Student: The target is the alpha subunit of bacterial protocatechuate 3,4-dioxygenase. Its site mixes aromatic and aliphatic side chains with charged groups and exposed backbone. How can a 63-residue minibinder cover the greasy parts without stranding polar groups away from water?

The target sequence is: MGKPTPSQTVGPFFARELLWADGGTVLFADRGERITVTGRVLDGAGAPVIDALFETWQVDSTGRVPSGGSSARPYGYGRISTGSDGGYALDTVMPGAFTGPRGERYAPQLSVTIFARGLLKGVQTRVFLAPLEAIKDDPLARAIGDPQRLQTLVATRDAADPRIYRWDVRLRGAGETVFIEI

The starting binder is: RKKLDLEVIVKPLFVYKKDNLTIYNYLYVLPDGSSFLKSIIYPDDGEPIEFYSIRSIFFFDIN

Here is the predicted structure of the unmutated complex.
């Protein structure tokens, strides 16, 4: 019954002012496997996109929508501004696979929104925290279909530290990340 | 519209205040348990700006 949250431009750019304390650590009521999701946001020339607002949302480790939050921090949300190298690092809990309202099975993933200077409005995407072969039944993976495009949404597990997932976002150009409309 | 048993809970989260900029931040919790963030930005000059998080996970179109 409620309306979807609309896409918005941020008039004067306020990325850092929208951050809460420790916004790069996603809070949950439950415990789960802690992971780091890290990477860079890059423009069409492959240059770092600095001072971008990088916002995430996710279900908890059991695949459930997190309820509310504390008085100081929302559960399931992360907000980071990208650094001078375009870098971001999110400390979170591995989201569970979950079931949609029509029985669809969603693979472990984060919802991602990026606002940056030069974008008229935010761009939305998702990142899968499971390998390409494990996400084939996910509704978004099936809608994309093409493995090369789908690969732009798959985080790579670090070879040396299996709790680290690496994912770069490319706003334009070769290897452009698949973006979605909501 | 049908009669609604709506219970939207609005939780204040934090306030940013520095110089001439004030931002109030709220968490809205909807009856189905989902939530979104709303920020109200008061710049030095001009009208307040509302900024909303995007939280939909089930509805999308591919670009």
């Amino acid at each position: 019954m409620g309306k979807p949250t609309p896409s918005q431009t941020v008039g004067p750019f306020f990325a850092r002012e929208l951050l809460w304390a420790d916004g790069g650590t996603v809070l949950f009521a439950d415990r789960g496997e802690r992971i780091t999701v890290t990477g860079r946001v890059l423009d069409g020339a492959g240059a770092p996109v600095i001072d971008a607002l990088f916002e995430t949302w996710q279900v908890d480790s059991t695949g459930r929508v997190p309820s509310g939050g504390s008085s100081a921090r929302p559960y399931g949300y992360g907000r980071i501004s990208t650094g001078s190298d375009g870098g971001y690092a999110l400390d979170t809990v591995m989201p569970g696979a979950f079931t949609g309202p029509r029985g669809e099975r969603y693979a472990p993933q984060l919802s991602v929104t990026i606002f940056a200077r030069g974008l008229l409005k935010g761009v939305q995407t998702r990142v899968f925290l499971a390998p390409l072969e494990a996400i084939k039944d996910d509704p978004l993976a099936r809608a994309i279909g093409d493995p090369q495009r789908l690969q732009t949404l798959v985080a790579t597990r670090d070879a040396a530290d299996p709790r680290i997932y690496r994912w770069d976002v490319r706003l334009r150009g070769a290897g452009e990340t698949v973006f979605i409309e909501i | 519209r049908k009669k609604l048993d709506l219970e939207v809970i609005v939780k204040p989260l934090f306030v940013y205040k520095k110089d001439n900029l004030t931002i109030y931040n709220y968490l809205y919790v909807l009856p189905d348990g989902s939530s979104f963030l709303k920020s109200i930005i008061y710049p030095d000059d001009g009208e307040p700006i509302e900024f909303y998080s995007i939280r939909s996970i089930f509805f999308f179109d591919i670009n």

Tutor: It has to match both shape and chemistry, and it starts with four strands and a tail laid across the site. All the structures and binding outcomes we discuss are computed predictions, not measurements.

Student: What does R55I+F58Y do to the starting design?

Tutor: It scores below the start. Binder R55 originally grazes target W57 and Y77, while binder F58 rests against target F98, G100, P101 and Y106. The mutations remove a charge and add a hydroxyl, but the variant has no reliable placement, so neither can be singled out.

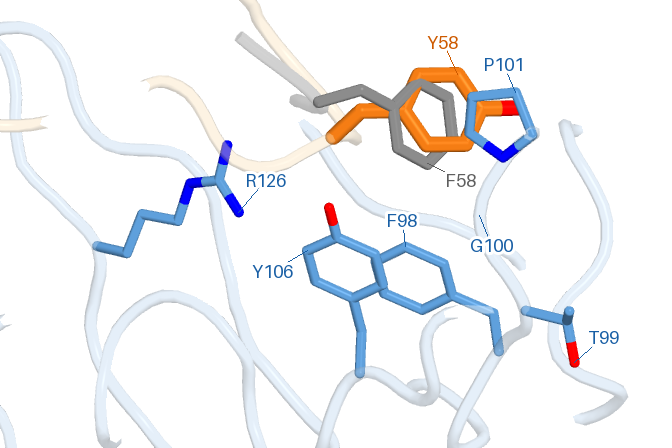
F58Y near target F98, P101 and Y106, with the old side chain gray, the new one orange and target residues blue. These views use one predicted model apiece and draw its polar contacts as dashes; the description keeps to bonds found in a majority of the models.

Student: And P12T+L37I+F60Y?

Tutor: This also scores below the start. There, binder L37 lies against target W20, P74 and Y77, binder F60 meets target R126, P139, L140 and I180, and binder P12 hardly participates. The new pose is too uncertain to show which contacts survive.

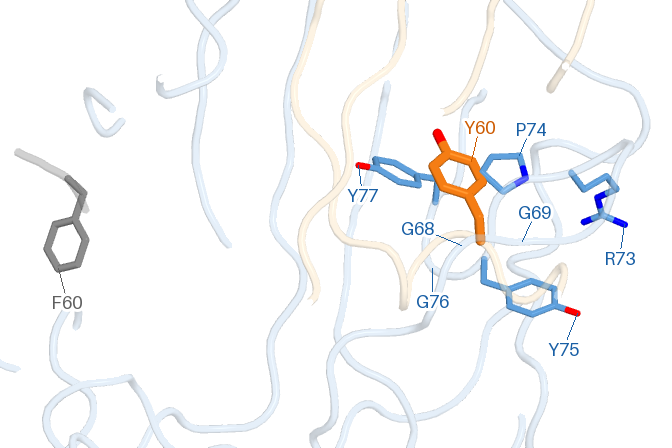
F60Y, with the variant overlaid on the earlier pose and target R73, P74 and Y77 drawn.

Student: How about R1Q+I23R+I54F?

Tutor: The variant falls below the start. Binder R1 has no lasting contact, but binder I23 touches target E17, and binder I54 touches target Q124 and I182. Arginine could in principle pair with that glutamate, but no dependable pose emerges to support the idea.

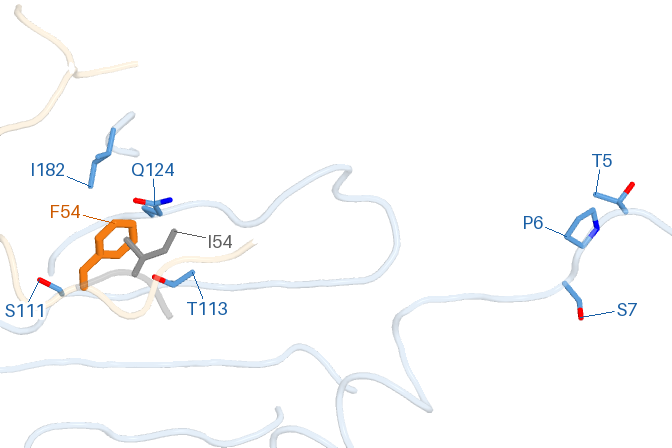
I54F with target S111, T113, Q124 and I182.

Student: What happens with L13E+Y16S+I57L?

Tutor: It scores below the start. Binder L13 and Y16 originally cover target P74 and E17, respectively, and binder I57 sits against target W57 and F98. More polar or smaller side chains might weaken the first strand's packing, though the variant's placement is unresolved.

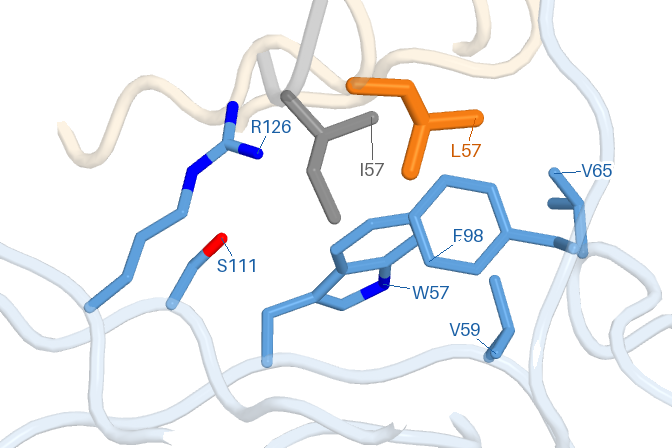
I57L among target W57, F98 and R126.

Student: What about the neighbouring pair F36V+L37W?

Tutor: That pair lands below the start too. On the binder's third strand, F36 only brushes target Y77, whereas L37 nestles among three target rings. Tryptophan may be too bulky there, but there is no trustworthy pose to confirm it.

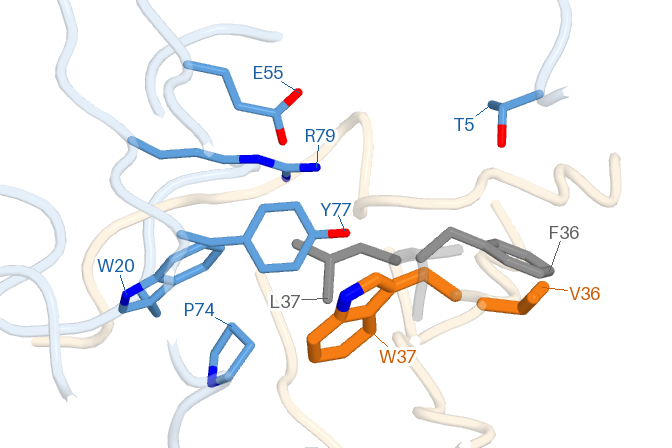
F36V+L37W, overlaid on the earlier pose, with target W20, P74 and Y77.

Student: And L21F+F51Y+I57H?

Tutor: It scores about level with the start, which we keep. Binder L21 originally contacts target F14 and E17, and binder F51 contacts target V10, L18 and F115. Binder positions 51 and 57 both become more polar in greasy surroundings, and the uncertain pose leaves the tie unexplained.

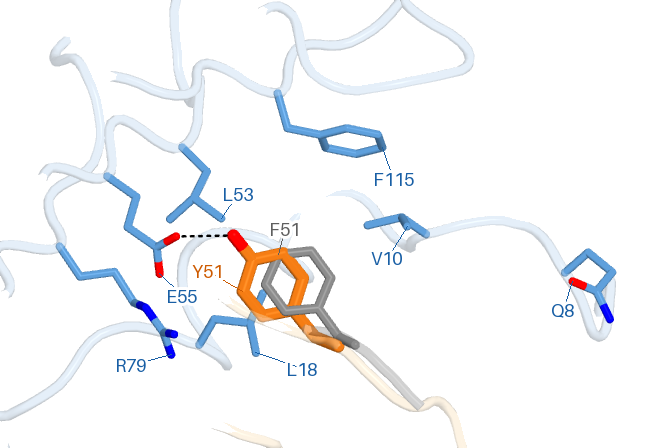
F51Y with target V10, L18 and F115.

Student: Does K11E+Y52F+I54M change anything?

Tutor: It scores much the same, so the start stays. Binder positions 11 and 52 make no steady contact before or after, and M54 loses isoleucine's packing on target Q124 and I182. New hydrogen bonds, from binder K18 to the target L19 backbone and binder S53 to target E55, may compensate.

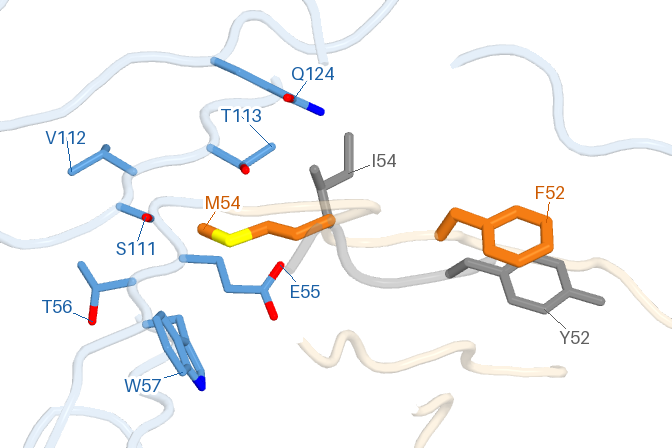
Y52F+I54M with target E55, T113 and Q124.

Student: How does S39Y+I57V+I62W fare?

Tutor: Below the start. Binder S39, which skims target L18 and R79, and binder I62, which touches target A143, both grow considerably. Meanwhile binder position 57 loses a carbon beside target W57 and F98. Crowding or lost packing is plausible, but the variant cannot be placed reliably.

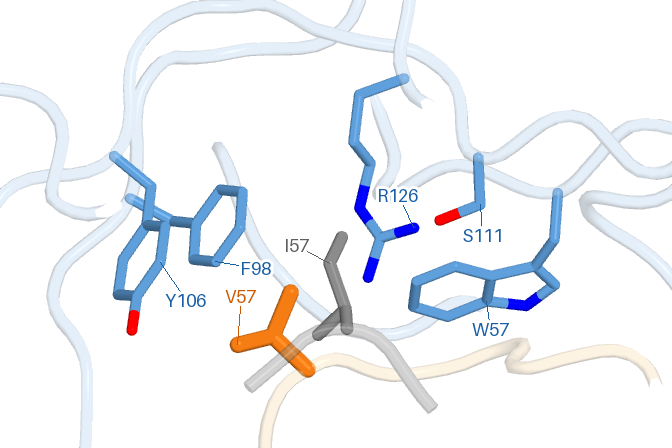
I57V beside target W57, F98 and R126.

Student: What about R1M+L21S+I49Y?

Tutor: This scores above the start and becomes the best design so far. Binder I49 barely reaches target F14, whereas Y49 hydrogen-bonds to target E17, a suitable partner for a hydroxyl. Binder S21 gives up leucine's packing, and position 1 stays uninvolved. Binder Y16 also gains contact with target W20, and binder K18 bonds to the target L19 backbone. These additions may explain the gain, although no mutation is isolated.

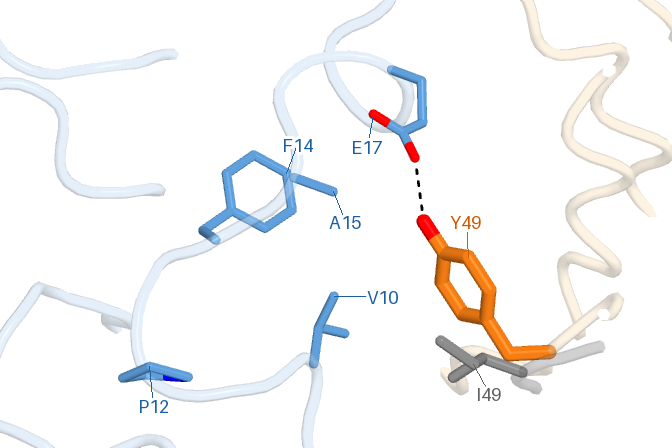
I49Y near target F14, A15 and E17.

Student: Building on that, what does F14A+E50D+S53A do?

Tutor: It scores far below the best design so far. Binder F14 spreads over target W20, A72, R73 and P74, which alanine is too small to do. Binder S53 also touches target Y77, and binder E50 grazes target T5 and S7. Losing the ring is a likely cause, but the new pose is unreliable.

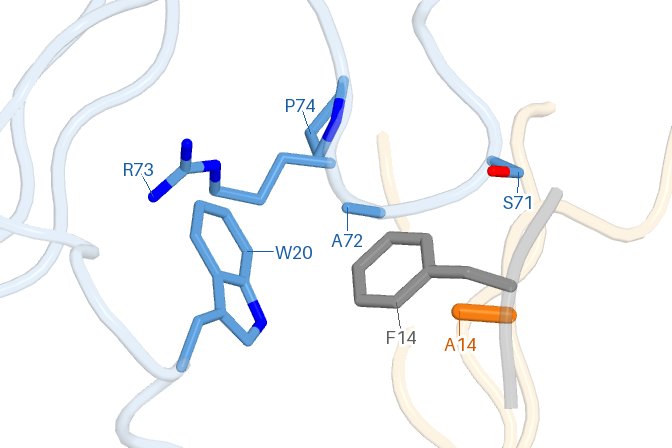
F14A, overlaid on the earlier pose, with target W20, A72, R73 and P74.

Student: And S35A+D61K?

Tutor: It scores above the best design so far, and both mutations carry forward. Binder S35 only brushes target Y77, while A35 packs against target W57. Binder V29 and the G33 backbone also engage that tryptophan, so dropping the hydroxyl may let the sheet settle closer. Binder position 61 has no steady contact with either charge.

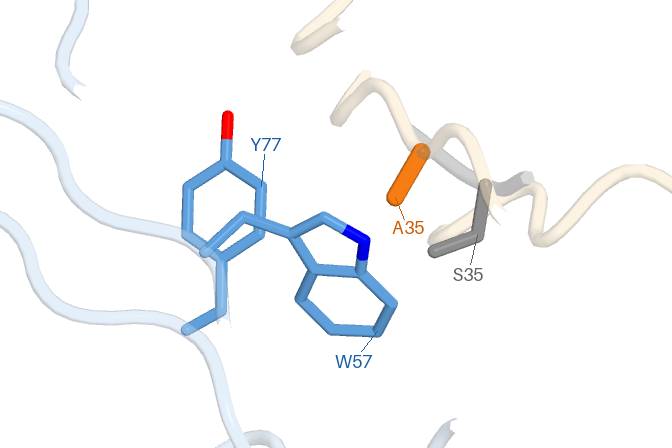
S35A beside target W57 and Y77, with the old binder overlaid on the new pose.

Student: What comes of P12I+F60E+N63R?

Tutor: The variant scores above the best design so far and replaces it. Previously unengaged, binder position 12 now touches target G68, and binder position 63 lies along target I180 and E181. Binder E60 loses phenylalanine's packing on target L140 and A143 and its backbone bond to target Y106. The new contacts apparently outweigh that loss, which does not show that glutamate itself helps.

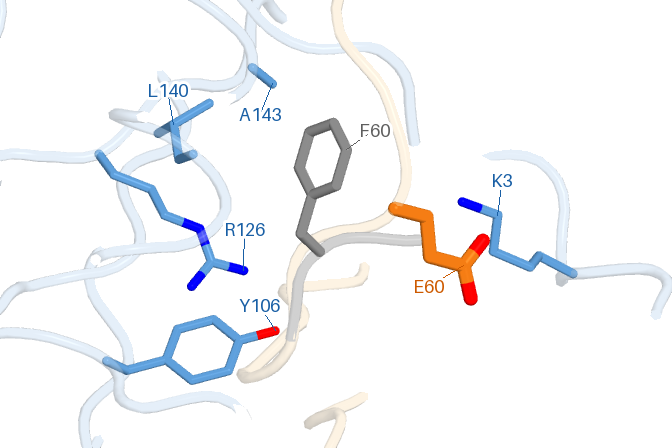
F60E with target Y106, L140 and A143.

Student: How about K18Y+F51Y+S56I?

Tutor: That comes in below the best design so far. Binder Y18 loses lysine's hydrogen bonds to the target backbone at R16 and L19. Binder I56 keeps its backbone bonds but loses serine's side-chain bond to target R126. Binder Y51 gains a bond to target E55, while binder Y49 loses its bond to target E17. The net loss of polar pairing may be the cost.

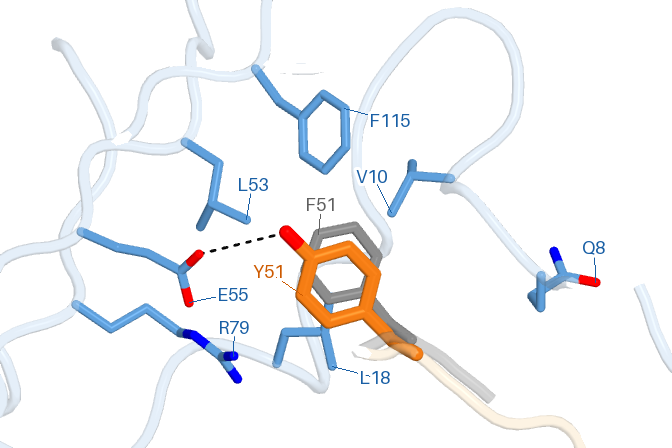
F51Y among target L18, L53, E55, R79 and F115.

Student: And F14L+I57L+I62T?

Tutor: It scores below the best design so far. Binder L14 keeps target W20 and A72 but misses P74, binder L57 loses target Q58, and binder T62 lets go of target A143 and I144. Each position covers less, suggesting that size and shape matter even when a replacement stays hydrophobic.

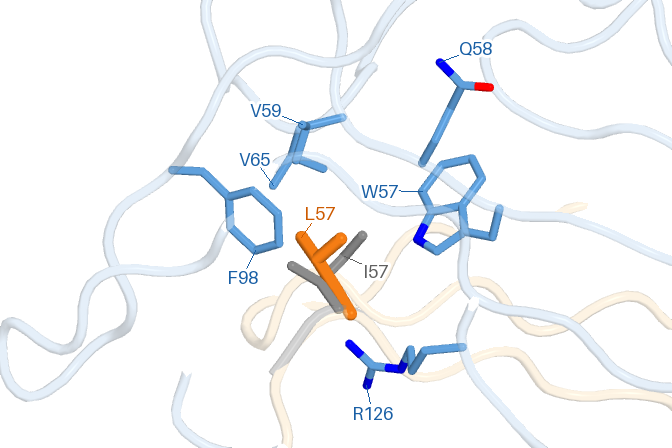
I57L with target W57, Q58, V59 and F98.

Student: What does Y16M+F58Q+K61M give?

Tutor: A result far below the best design so far. Binder F58 fits against target F98, G100, P101 and Y106, whereas polar Q58 merely skims target Y106 and R126. Binder M61 still touches target E181 but loses the salt bridge that lysine makes in the current design. Binder M16 retains contact with target W20. The missing ring and charge pair may both contribute.

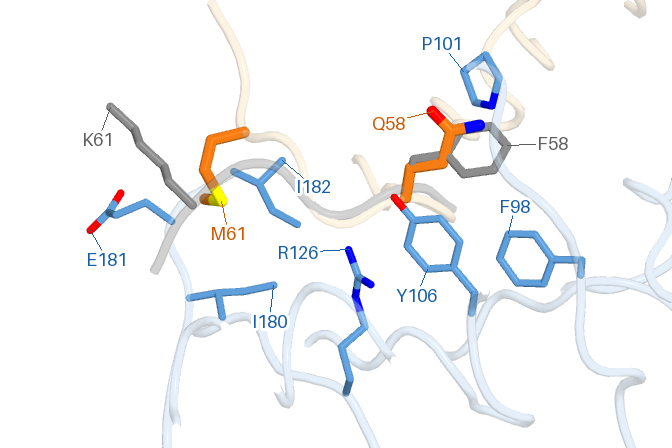
F58Q+K61M with target F98, P101, Y106 and E181.

Student: What about V10E+L37M+R55I?

Tutor: This scores above the best design so far and takes its place. Binder E10 keeps contact with target S67 and adds a hydrogen bond to the target G68 backbone. Binder M37 keeps target Y77 but loses W20. Binder I55 gives up arginine's hydrogen bonds and its salt bridge to target E55, yet still packs against target E55, T56, W57, Y77, S111 and T113, so filling this space may matter more than charge. Next door, binder S56 gains bonds to target Q124. Since R55I also appears in a losing variant with F58Y, its companions or background evidently matter.

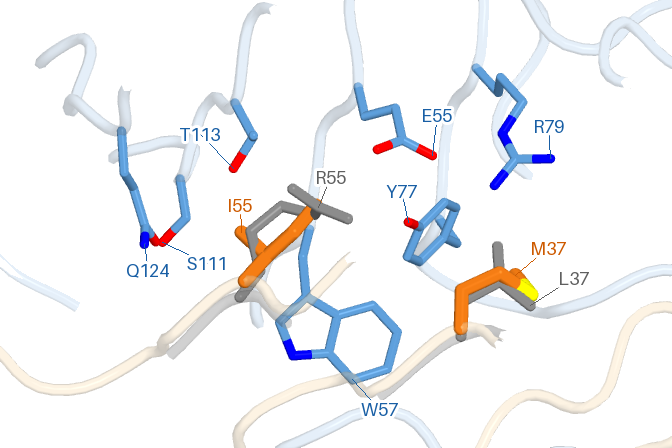
L37M+R55I with target E55, W57, Y77 and T113.

Student: And F14N+K18R+I55V?

Tutor: It drops far below the best design so far. Binder N14 bonds to the target A72 backbone but abandons target W20 and P74. The smaller binder V55 holds only target W57 and Y77. Binder R18 gains a salt bridge to target E17 while losing the bond to target L19, and binder S56 loses its side-chain bonds. The new polar contacts seem unable to repay these losses.

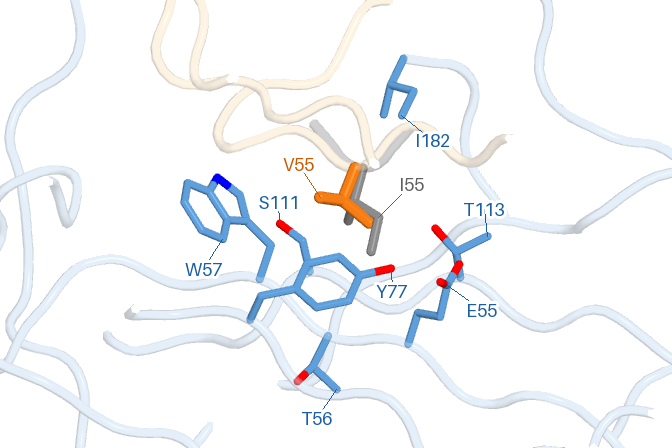
I55V among target E55, W57, Y77, S111 and T113.

Student: Which design is best overall?

Tutor: The one carrying R1M+V10E+P12I+L21S+S35A+L37M+I49Y+R55I+F60E+D61K+N63R. It scores far above the start, and its interface is predicted with confidence.

Its sequence is: MKKLDLEVIEKILFVYKKDNSTIYNYLYVLPDGSAFMKSIIYPDDGEPYEFYSIISIFFEKIR

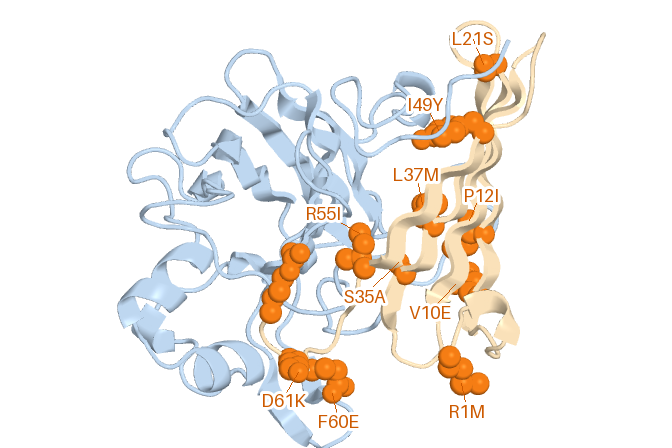
The whole final complex, with the target pale blue, the binder pale orange and side chains that differ from the start as orange spheres.

Student: So what does this target want from a binder?

Tutor: The predictions favor well-fitted hydrophobic side chains on its aromatic patches. That means binder F14 against target W20 and P74, a small A35 and a larger I55 against target W57 and Y77, and binder I57 and F58 around target F98. Binder F51 covers target L18, L53 and F115, while binder F59 and I62 cover the target helix around A143.

Around that packing, they favor polar groups with partners: binder E10 and K18 reaching target backbone, and binder S56 bonding to target Q124 and R126. At the tail, binder K61 and R63 pair backbone to backbone with target E181 and F179. Binder Y49 ends up against target A15, so its earlier hydrogen bond appears dispensable.

They disfavor variants that remove the rings at binder positions 14 or 58, shorten the isoleucines at 55 or 57, or trade away the hydrogen bonds at 18 and 56. Because the mutations come in groups, each preference is an inference, but an extra hydrogen bond or salt bridge does not reliably make up for lost packing in these predictions.